The starting design is an 84-residue minibinder, modelled with its two helices lying against a largely helical SHOCT domain-containing protein from Nitrosopumilaceae. Every structure and binding outcome here is computed, not measured.

Target sequence: MEQGKRRIEGLLKKADRALQEGIRKADRVIDDAEELGTITARQAARASRGIHARAKKEGDQIRSRAARDISKGVSAAKRMTTDTRDDLEALEVLGRLRKSKVITEKEFREKKKRILDRI

Starting design: SDEEDEEERERRRLRRKIRRFRRIMDMIKRAMAILDDLLRELRANDGDEDDEEDEELIREILELLSEGYRRAQRIMRILREDLD

Predicted complex (target, then binder):
Amino acid sequence: MEQGKRRIEGLLKKADRALQEGIRKADRVIDDAEELGTITARQAARASRGIHARAKKEGDQIRSRAARDISKGVSAAKRMTTDTRDDLEALEVLGRLRKSKVITEKEFREKKKRILDRI
Amino acid sequence: SDEEDEEERERRRLRRKIRRFRRIMDMIKRAMAILDDLLRELRANDGDEDDEEDEELIREILELLSEGYRRAQRIMRILREDLD
Repeated sequence: MEQGKRRIEGLLKKADRALQEGIRKADRVIDDAEELGTITARQAARASRGIHARAKKEGDQIRSRAARDISKGVSAAKRMTTDTRDDLEALEVLGRLRKSKVITEKEFREKKKRILDRI
Repeated sequence: SDEEDEEERERRRLRRKIRRFRRIMDMIKRAMAILDDLLRELRANDGDEDDEEDEELIREILELLSEGYRRAQRIMRILREDLD
């Protein structure tokens, strides 16, 4: 689990294209302002460092949340595929028995309730 | 009456169970959406050799999520029939 979570976080960082594009656009705006004389080279360097530091922090937080959400979804799906397999098969059999009139509606409801209480 | 009270307790239990499975489905769907986006981003980049292994891992996880989602959907339909 811990190694799988790190693999996913690495993949999310690798695919972090939108964040990198935003950083490049901000750097271009800063460079243009310096070239026009609106800010000094020192001001431009400070602004670029600030944007890069903030982007890294926000990106790490977003990736960590995404990895957590993926882990929660996988755990939920594993419980569904392991915990409910036999119960779903039993419900399908009950449905067929009802449709074929092998059991009564009362028997169907009672057995269905018993299965659903387990799930 | 006591019978009516018991029926109302059973309906409340059923509604709680429906909410539980809705949360399960939401968690699965959110994970699938994130992984679909990730797969799309990896395919949009110029791939290196490791991208094929990463894409296959993502597809395997998406398959697991899809099966879990379909099972939760089936249970949800059954529960909603009982509520009605």

The binder's first helix runs from the target's C-terminal end, past target Met80 and Ile70, to target Leu11 and Ala15. The second returns by way of target Arg7, Val74, Leu88 and Leu116. Salt bridges flank these mostly nonpolar contacts. Each step makes replacements in the working design, the best binder so far, and is compared with it.

## Step 1: Positions 20, 35 and 38

Problem: How does changing arginine 20 to aspartate, leucine 35 to lysine and leucine 38 to isoleucine affect predicted affinity?

Solution: It probably lowers it. Binder position 20 loses its hydrogen bond to the backbone of target Ile119. Lys35 brings a charge beside nonpolar target Ile70, and Ile38 trades target Leu11 for Ala15. Any of these could contribute.

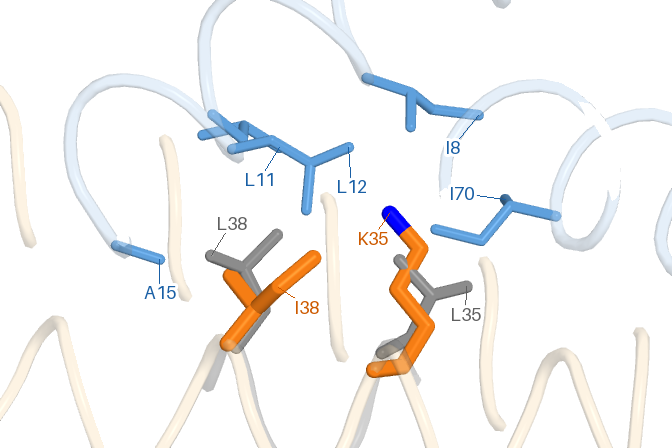
Leucine 38 to isoleucine and leucine 35 to lysine near target Leu11, Leu12, Ala15 and Ile70, with old side chains gray, new ones orange and target residues blue. Only one of the repeated predictions is pictured each time, with dashes for its possible hydrogen bonds; only those that persist from model to model count as bonds in the text.

## Step 2: Positions 27 and 64

Problem: I'm considering ordering the variant with methionine 27 to leucine and leucine 64 to phenylalanine. Is predicted binding better or worse?

Solution: Neither; it is about the same. Leu27 settles against target Lys72 and Ala76, which methionine only grazes. Phe64 extends from target Lys78 to Ala77 and Thr81, but the added contact brings no clear gain.

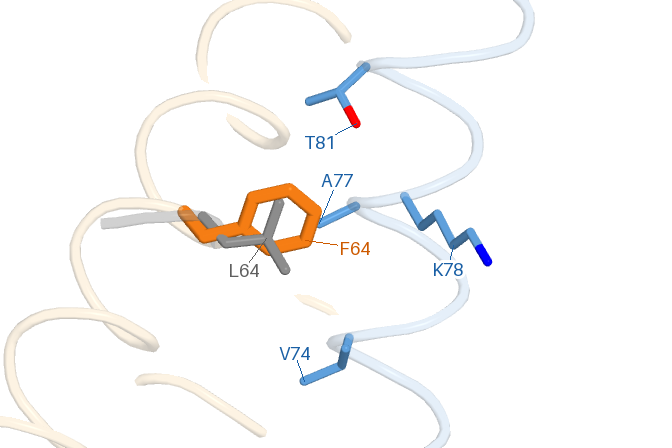
Leucine 64 to phenylalanine beside target Ala77, Lys78 and Thr81.

## Step 3: Positions 28, 57 and 65

Problem: True or false: changing isoleucine 28 to phenylalanine, leucine 57 to methionine and leucine 65 to isoleucine weakens predicted binding.

Solution: False; it is roughly equal. Phe28 adds target Gly73 to Ala76 and Ala77, while Met57 and Ile65 keep their predecessors' partners. All stay nonpolar, which may explain the tolerance.

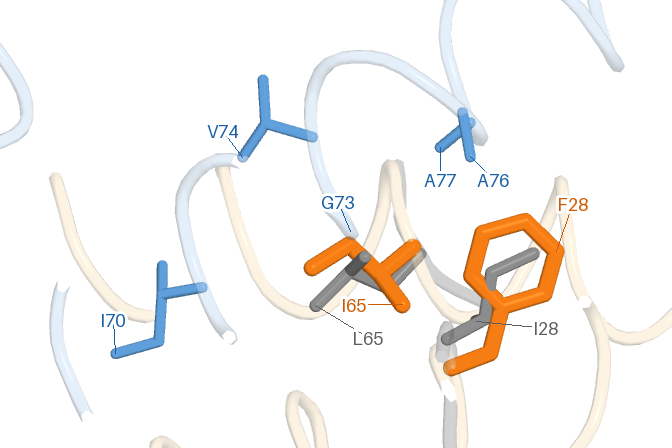
Isoleucine 28 to phenylalanine and leucine 65 to isoleucine around target Gly73, Val74, Ala76 and Ala77.

## Step 4: Positions 41 and 57

Problem: Would changing glutamate 41 to lysine and leucine 57 to phenylalanine make predicted binding better or worse?

Solution: Better. Binder position 41 touches target Ala15 with either charge. Phe57 keeps leucine's contact with target Arg7 and also reaches Ile8. A broad ring suits arginine's flat end and a neighboring nonpolar side chain, making it a plausible, though unisolated, cause. Both replacements enter the working design.

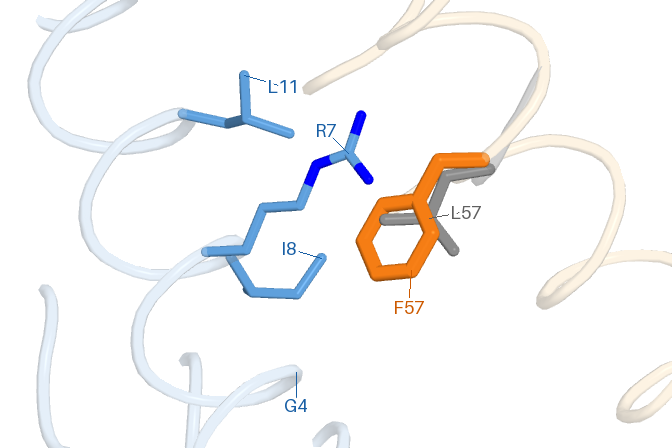
Leucine 57 to phenylalanine beside target Arg7, Ile8 and Leu11.

## Step 5: Positions 10, 28 and 31

Problem: How does changing glutamate 10 to glutamine, isoleucine 28 to tyrosine and alanine 31 to isoleucine affect predicted affinity?

Solution: It probably lowers it sharply. No reliable bound arrangement emerges, so new contacts cannot be read. Glutamine cannot keep the salt bridge to target Lys113. Tyr28 may bury a hydroxyl near target Ala76 and Ala77, and Ile31 may crowd target Ile70.

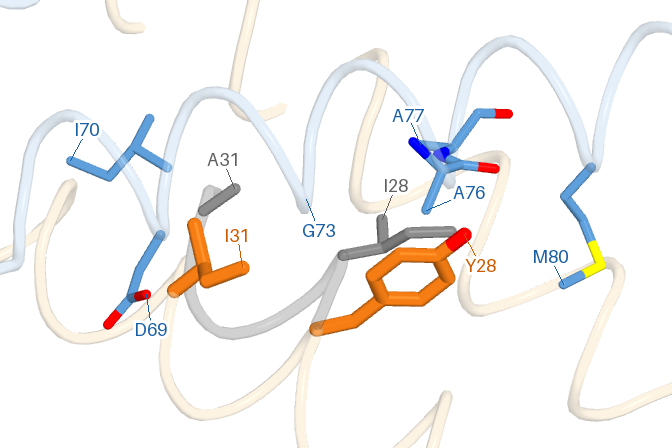
Isoleucine 28 to tyrosine and alanine 31 to isoleucine near target Ile70, Ala76 and Ala77.

## Step 6: Positions 57, 67 and 72

Problem: I might order the variant with phenylalanine 57 to proline, glutamate 67 to aspartate and alanine 72 to arginine. Is it expected to bind better or worse?

Solution: Much worse; predicted binding drops steeply. Pro57 loses target Ile8 and, lacking a backbone amide hydrogen, may distort the second helix. The shorter Asp67 lets go of target Thr81, and Arg72 places a charge beside nonpolar target Met80.

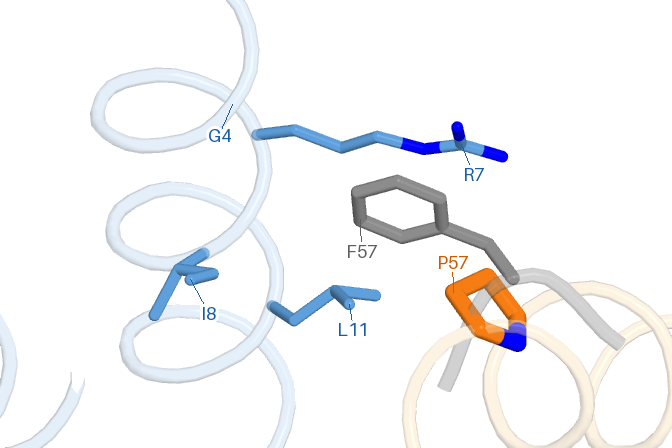
Phenylalanine 57 to proline near target Arg7 and Ile8.

## Step 7: Positions 17, 21 and 42

Problem: True or false: changing lysine 17 to alanine, phenylalanine 21 to leucine and leucine 42 to aspartate loosens predicted binding.

Solution: True. Alanine cannot make lysine's hydrogen bonds to the backbone of target Leu116 and Asp117, a likely cost. Leu21 keeps target Met80 but loses Ile119, and Asp42 only brushes target Lys14, where leucine rests.

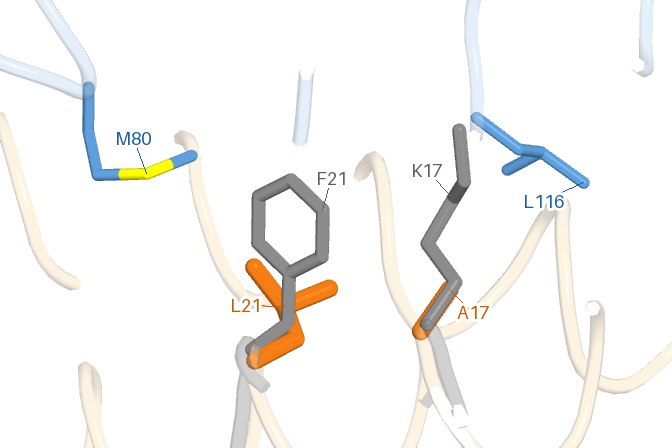
Lysine 17 to alanine and phenylalanine 21 to leucine near target Met80 and Leu116, with the old binder overlaid on the new pose.

## Step 8: Positions 10, 52 and 73

Problem: Would changing glutamate 10 to tyrosine, glutamate 52 to alanine and glutamine 73 to arginine make predicted binding better or worse?

Solution: Better. Tyr10 gives up the salt bridge to target Lys113 but lies against both Lys113 and Asp117. Binder Glu7 takes over that bridge, and binder Arg13 pairs with target Asp117. Positions 52 and 73 make no lasting target contact before or after, though they could act through helix stability or overall charge. All three replacements are carried forward.

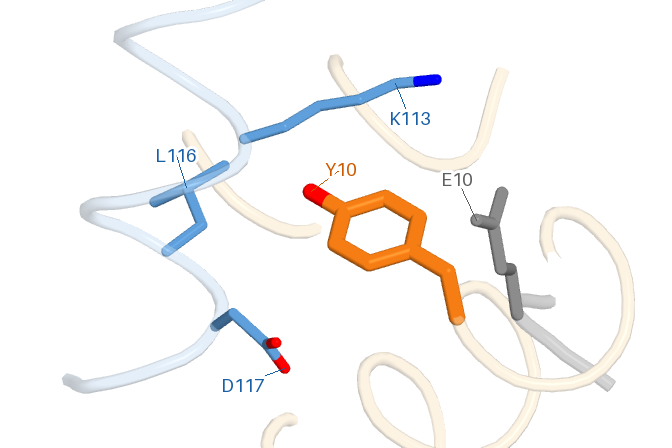
Glutamate 10 to tyrosine beside target Lys113, Leu116 and Asp117.

## Step 9: Positions 27 and 51

Problem: How does changing methionine 27 to leucine and aspartate 51 to alanine affect predicted affinity?

Solution: It probably leaves it unchanged. Leu27 again meets target Lys72 and Ala76, while Ala51 forfeits a salt bridge to target Lys14. That bridge may be dispensable because binder Asp54 also pairs with this lysine.

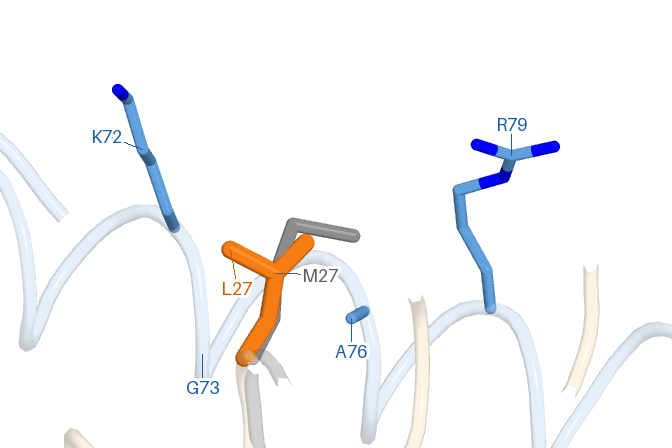
Methionine 27 to leucine near target Lys72 and Ala76.

## Step 10: Positions 17 and 57

Problem: I'm weighing an order for the variant with lysine 17 to tyrosine and phenylalanine 57 to glutamine. Is predicted binding better or worse?

Solution: Worse. Tyr17 touches target Leu116 and hydrogen-bonds to Asp117, but lacks lysine's complementary charge. Gln57 hydrogen-bonds to target Arg7 yet abandons Ile8 and Leu11, both covered by the working design's ring. The new bonds apparently do not repay these losses.

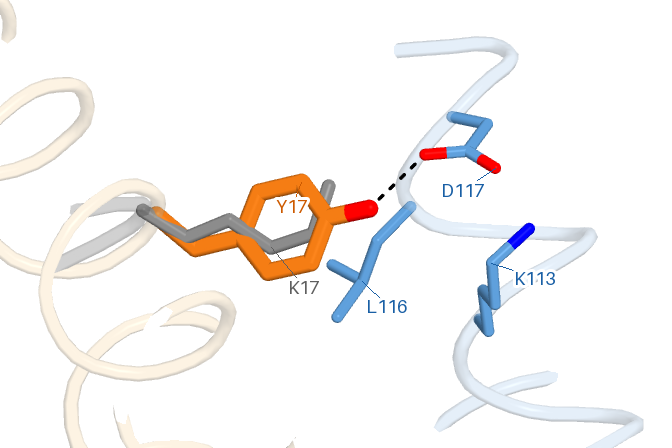
Lysine 17 to tyrosine near target Leu116 and Asp117, with the old binder overlaid on the new pose.

## Step 11: Positions 10 and 75

Problem: True or false: changing tyrosine 10 to tryptophan and isoleucine 75 to tryptophan weakens predicted binding.

Solution: False; it is roughly equal. Trp10 keeps tyrosine's partners and adds target Leu116. Trp75 hydrogen-bonds to target Thr84 and spreads to Asp87, Leu91 and Leu116. Binder Glu7 loses its salt bridge, however, and the larger rings yield no net benefit.

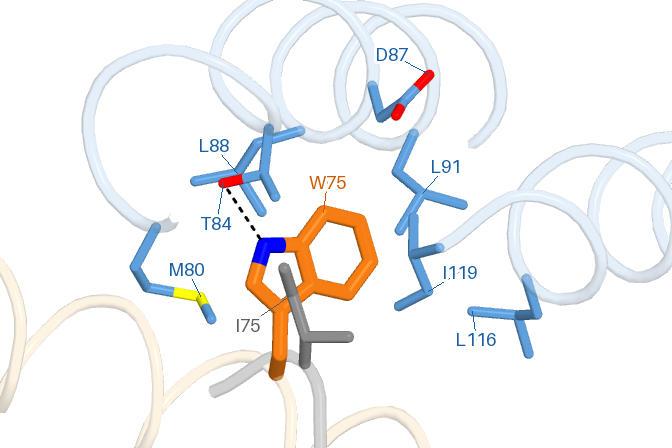
Isoleucine 75 to tryptophan among target Thr84, Asp87, Leu88, Leu91, Leu116 and Ile119.

## Step 12: Positions 21, 58 and 68

Problem: Would changing phenylalanine 21 to leucine, isoleucine 58 to leucine and glycine 68 to asparagine make predicted binding better or worse?

Solution: Worse. Leu21 hardly reaches target Met80, while Leu58 keeps target Leu11. Asn68 presses against target Ala77 and Met80 and hydrogen-bonds to Thr81, but binder Arg71 loses its bond to that threonine's backbone. A side chain replacing glycine may wedge the helices apart.

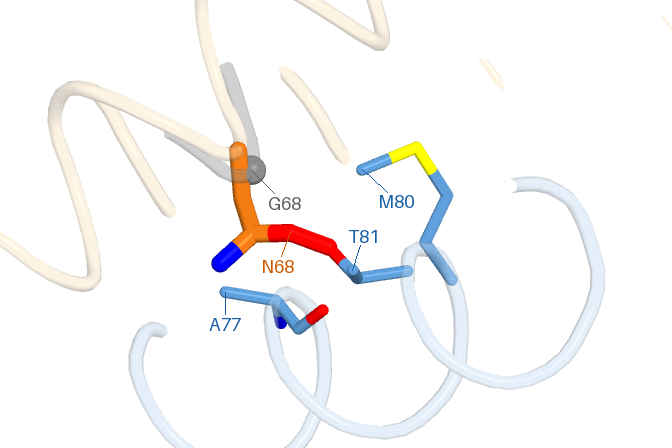
Glycine 68 to asparagine beside target Ala77, Met80 and Thr81.

## Step 13: Positions 54, 64 and 79

Problem: How does changing aspartate 54 to glutamate, leucine 64 to isoleucine and leucine 79 to isoleucine affect predicted affinity?

Solution: It probably makes little difference. Glu54 still bridges to target Arg7 but no longer to Lys14. Ile64 loses target Val74 and Ala77, and Ile79 draws back from target Leu116. Binder Leu14 now reaches that leucine, perhaps compensating.

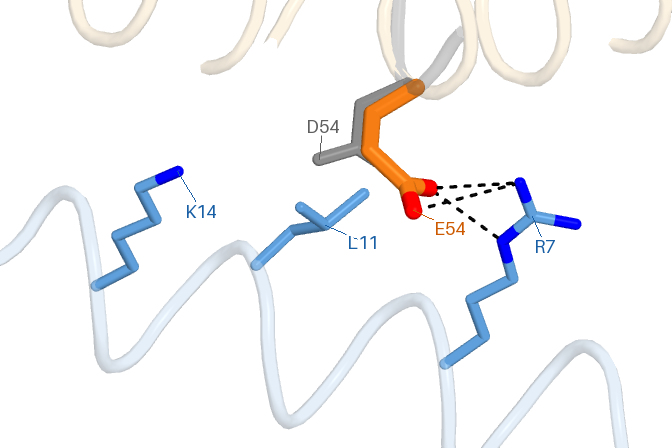
Aspartate 54 to glutamate near target Arg7, Leu11 and Lys14.

## Step 14: Positions 61, 65 and 78

Problem: Before ordering the variant with isoleucine 61 to tyrosine, leucine 65 to methionine and isoleucine 78 to threonine, should I expect better or worse binding?

Solution: Neither; the prediction is about the same. Tyr61 rests on target Ile8 and Val74, which isoleucine only skims. Met65 keeps target Val74 but loses Gly73, and the smaller Thr78 retains target Leu91 and Leu116. Gains and losses may cancel.

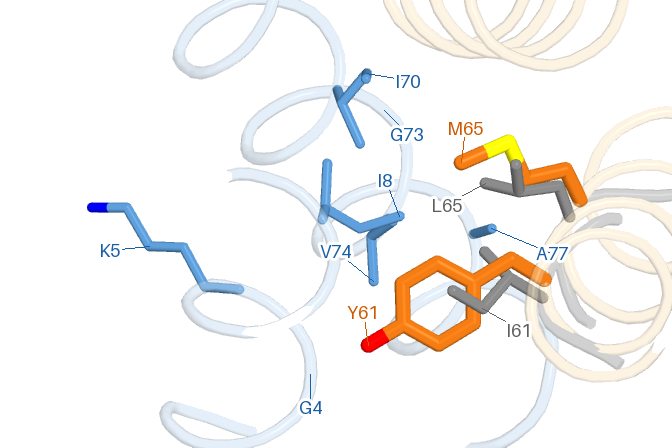
Leucine 65 to methionine and isoleucine 61 to tyrosine near target Ile8, Gly73 and Val74.

## Step 15: Positions 10, 57 and 82

Problem: True or false: changing tyrosine 10 to histidine, phenylalanine 57 to valine and aspartate 82 to tyrosine loosens predicted binding.

Solution: True. His10 keeps target Lys113 and hydrogen-bonds to Asp117, while Tyr82 touches target Lys112 without aspartate's salt bridge. Val57 falls short of target Ile8 and Leu11. As with proline and glutamine, losing the ring accompanies weaker predicted binding, though other replacements may share the blame.

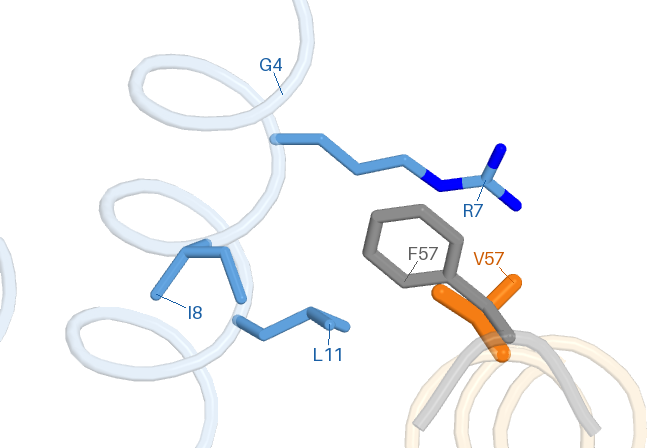
Phenylalanine 57 to valine near target Arg7, Ile8 and Leu11.

## Step 16: Positions 72 and 78

Problem: Would changing alanine 72 to leucine and isoleucine 78 to tyrosine make predicted binding better or worse?

Solution: Neither; it is about the same. Leu72 still meets target Met80, and Tyr78 still meets target Leu91 and Leu116. Both sites seem to have room for bulk without rewarding it.

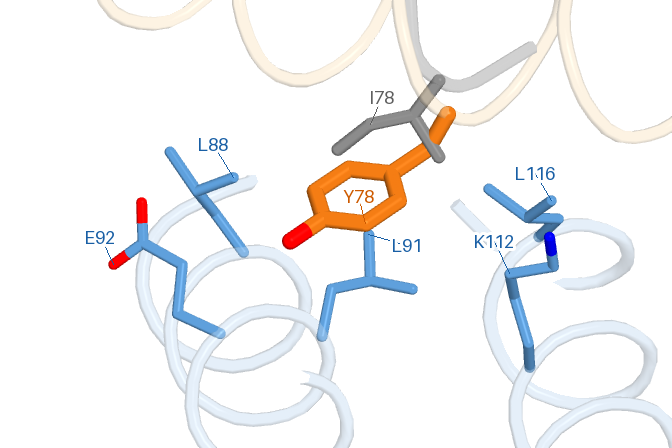
Isoleucine 78 to tyrosine near target Leu91 and Leu116.

## Step 17: Positions 21, 61 and 65

Problem: How does changing phenylalanine 21 to methionine, isoleucine 61 to threonine and leucine 65 to asparagine affect predicted affinity?

Solution: It probably leaves it unchanged. Met21 preserves contact with target Met80. Thr61 only grazes target Val74, and Asn65 keeps that valine but loses Gly73. Tolerance of polar side chains suggests that positions 61 and 65 are undemanding.

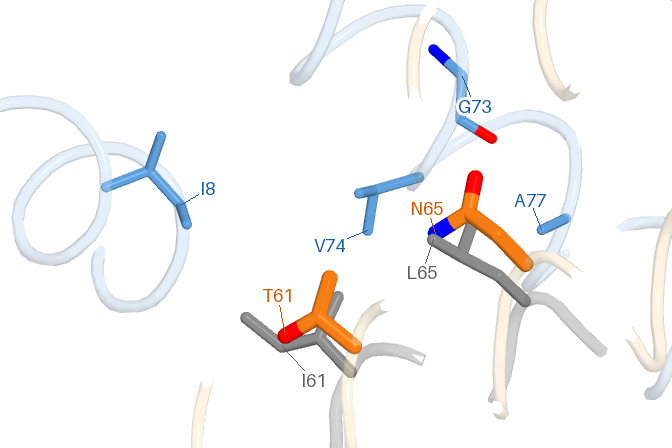
Leucine 65 to asparagine and isoleucine 61 to threonine near target Ile8, Gly73 and Val74.

## Step 18: Positions 21, 35 and 74

Problem: I'm considering ordering the variant with phenylalanine 21 to glutamate, leucine 35 to isoleucine and arginine 74 to valine. Is predicted binding better or worse?

Solution: Neither; it is about the same. Ile35 keeps target Ile70, but Glu21 mostly leaves target Met80 and Val74 forfeits arginine's salt bridge to target Glu92. The contacts do not explain this tolerance. It does suggest that losing Phe21 is not the main cost in steps 7 and 12.

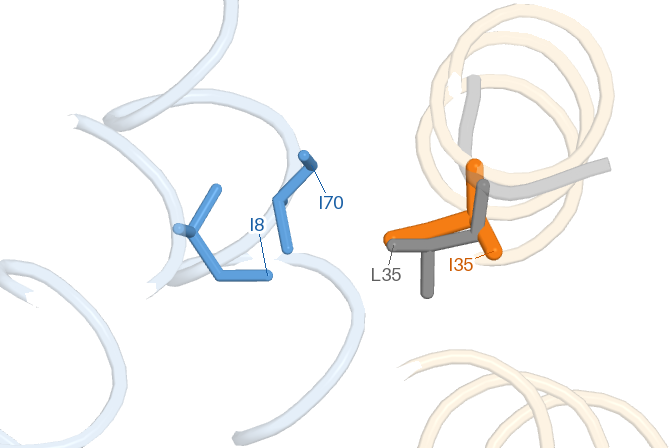
Leucine 35 to isoleucine near target Ile8 and Ile70.

## What this target wants

The best design combines the replacements from steps 4 and 8, giving Tyr10, Lys41, Ala52, Phe57 and Arg73. It has a confidently modelled interface and is predicted to bind better than the starting design.

Final design: SDEEDEEERYRRRLRRKIRRFRRIMDMIKRAMAILDDLLRKLRANDGDEDDAEDEEFIREILELLSEGYRRARRIMRILREDLD

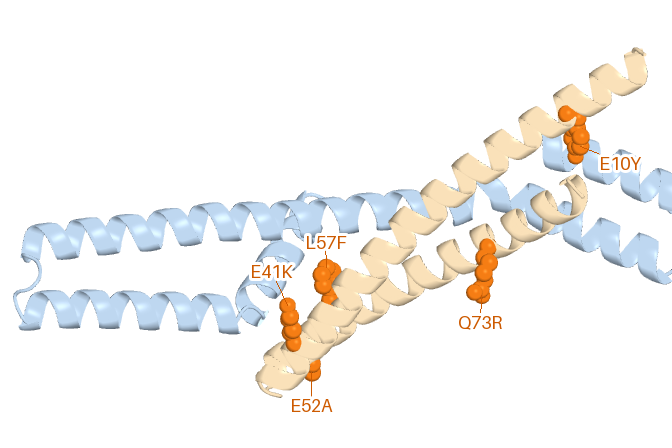
The whole final complex, with the target pale blue, the binder pale orange and side chains that differ from the start as orange spheres.

Because replacements come in groups, preferences at single positions are inferences. The predictions favor an aromatic ring at each end of the interface: binder Phe57 over target Arg7, Ile8 and Leu11, and binder tyrosine or tryptophan at position 10 against target Lys113 and Asp117. They also favor keeping binder Lys17, supported by Arg13, beside target Asp117, and acidic binder residues facing target Arg7 and Lys112.

Between the ends, the favored designs keep nonpolar binder residues at 28, 35, 38 and 75, against target Ala76, Ile70, Leu11 and Leu88 respectively, with small residues at 31 and 68. Binder positions 27, 61, 64, 65 and 78 accept variety without a clear predicted gain.

The predictions argue against proline or a small or polar residue at binder position 57, and against removing Lys17. More tentatively, they discourage positive charge at 35 or 72 and added bulk at 31 or 68. Extra contact alone is no assurance of better predicted binding.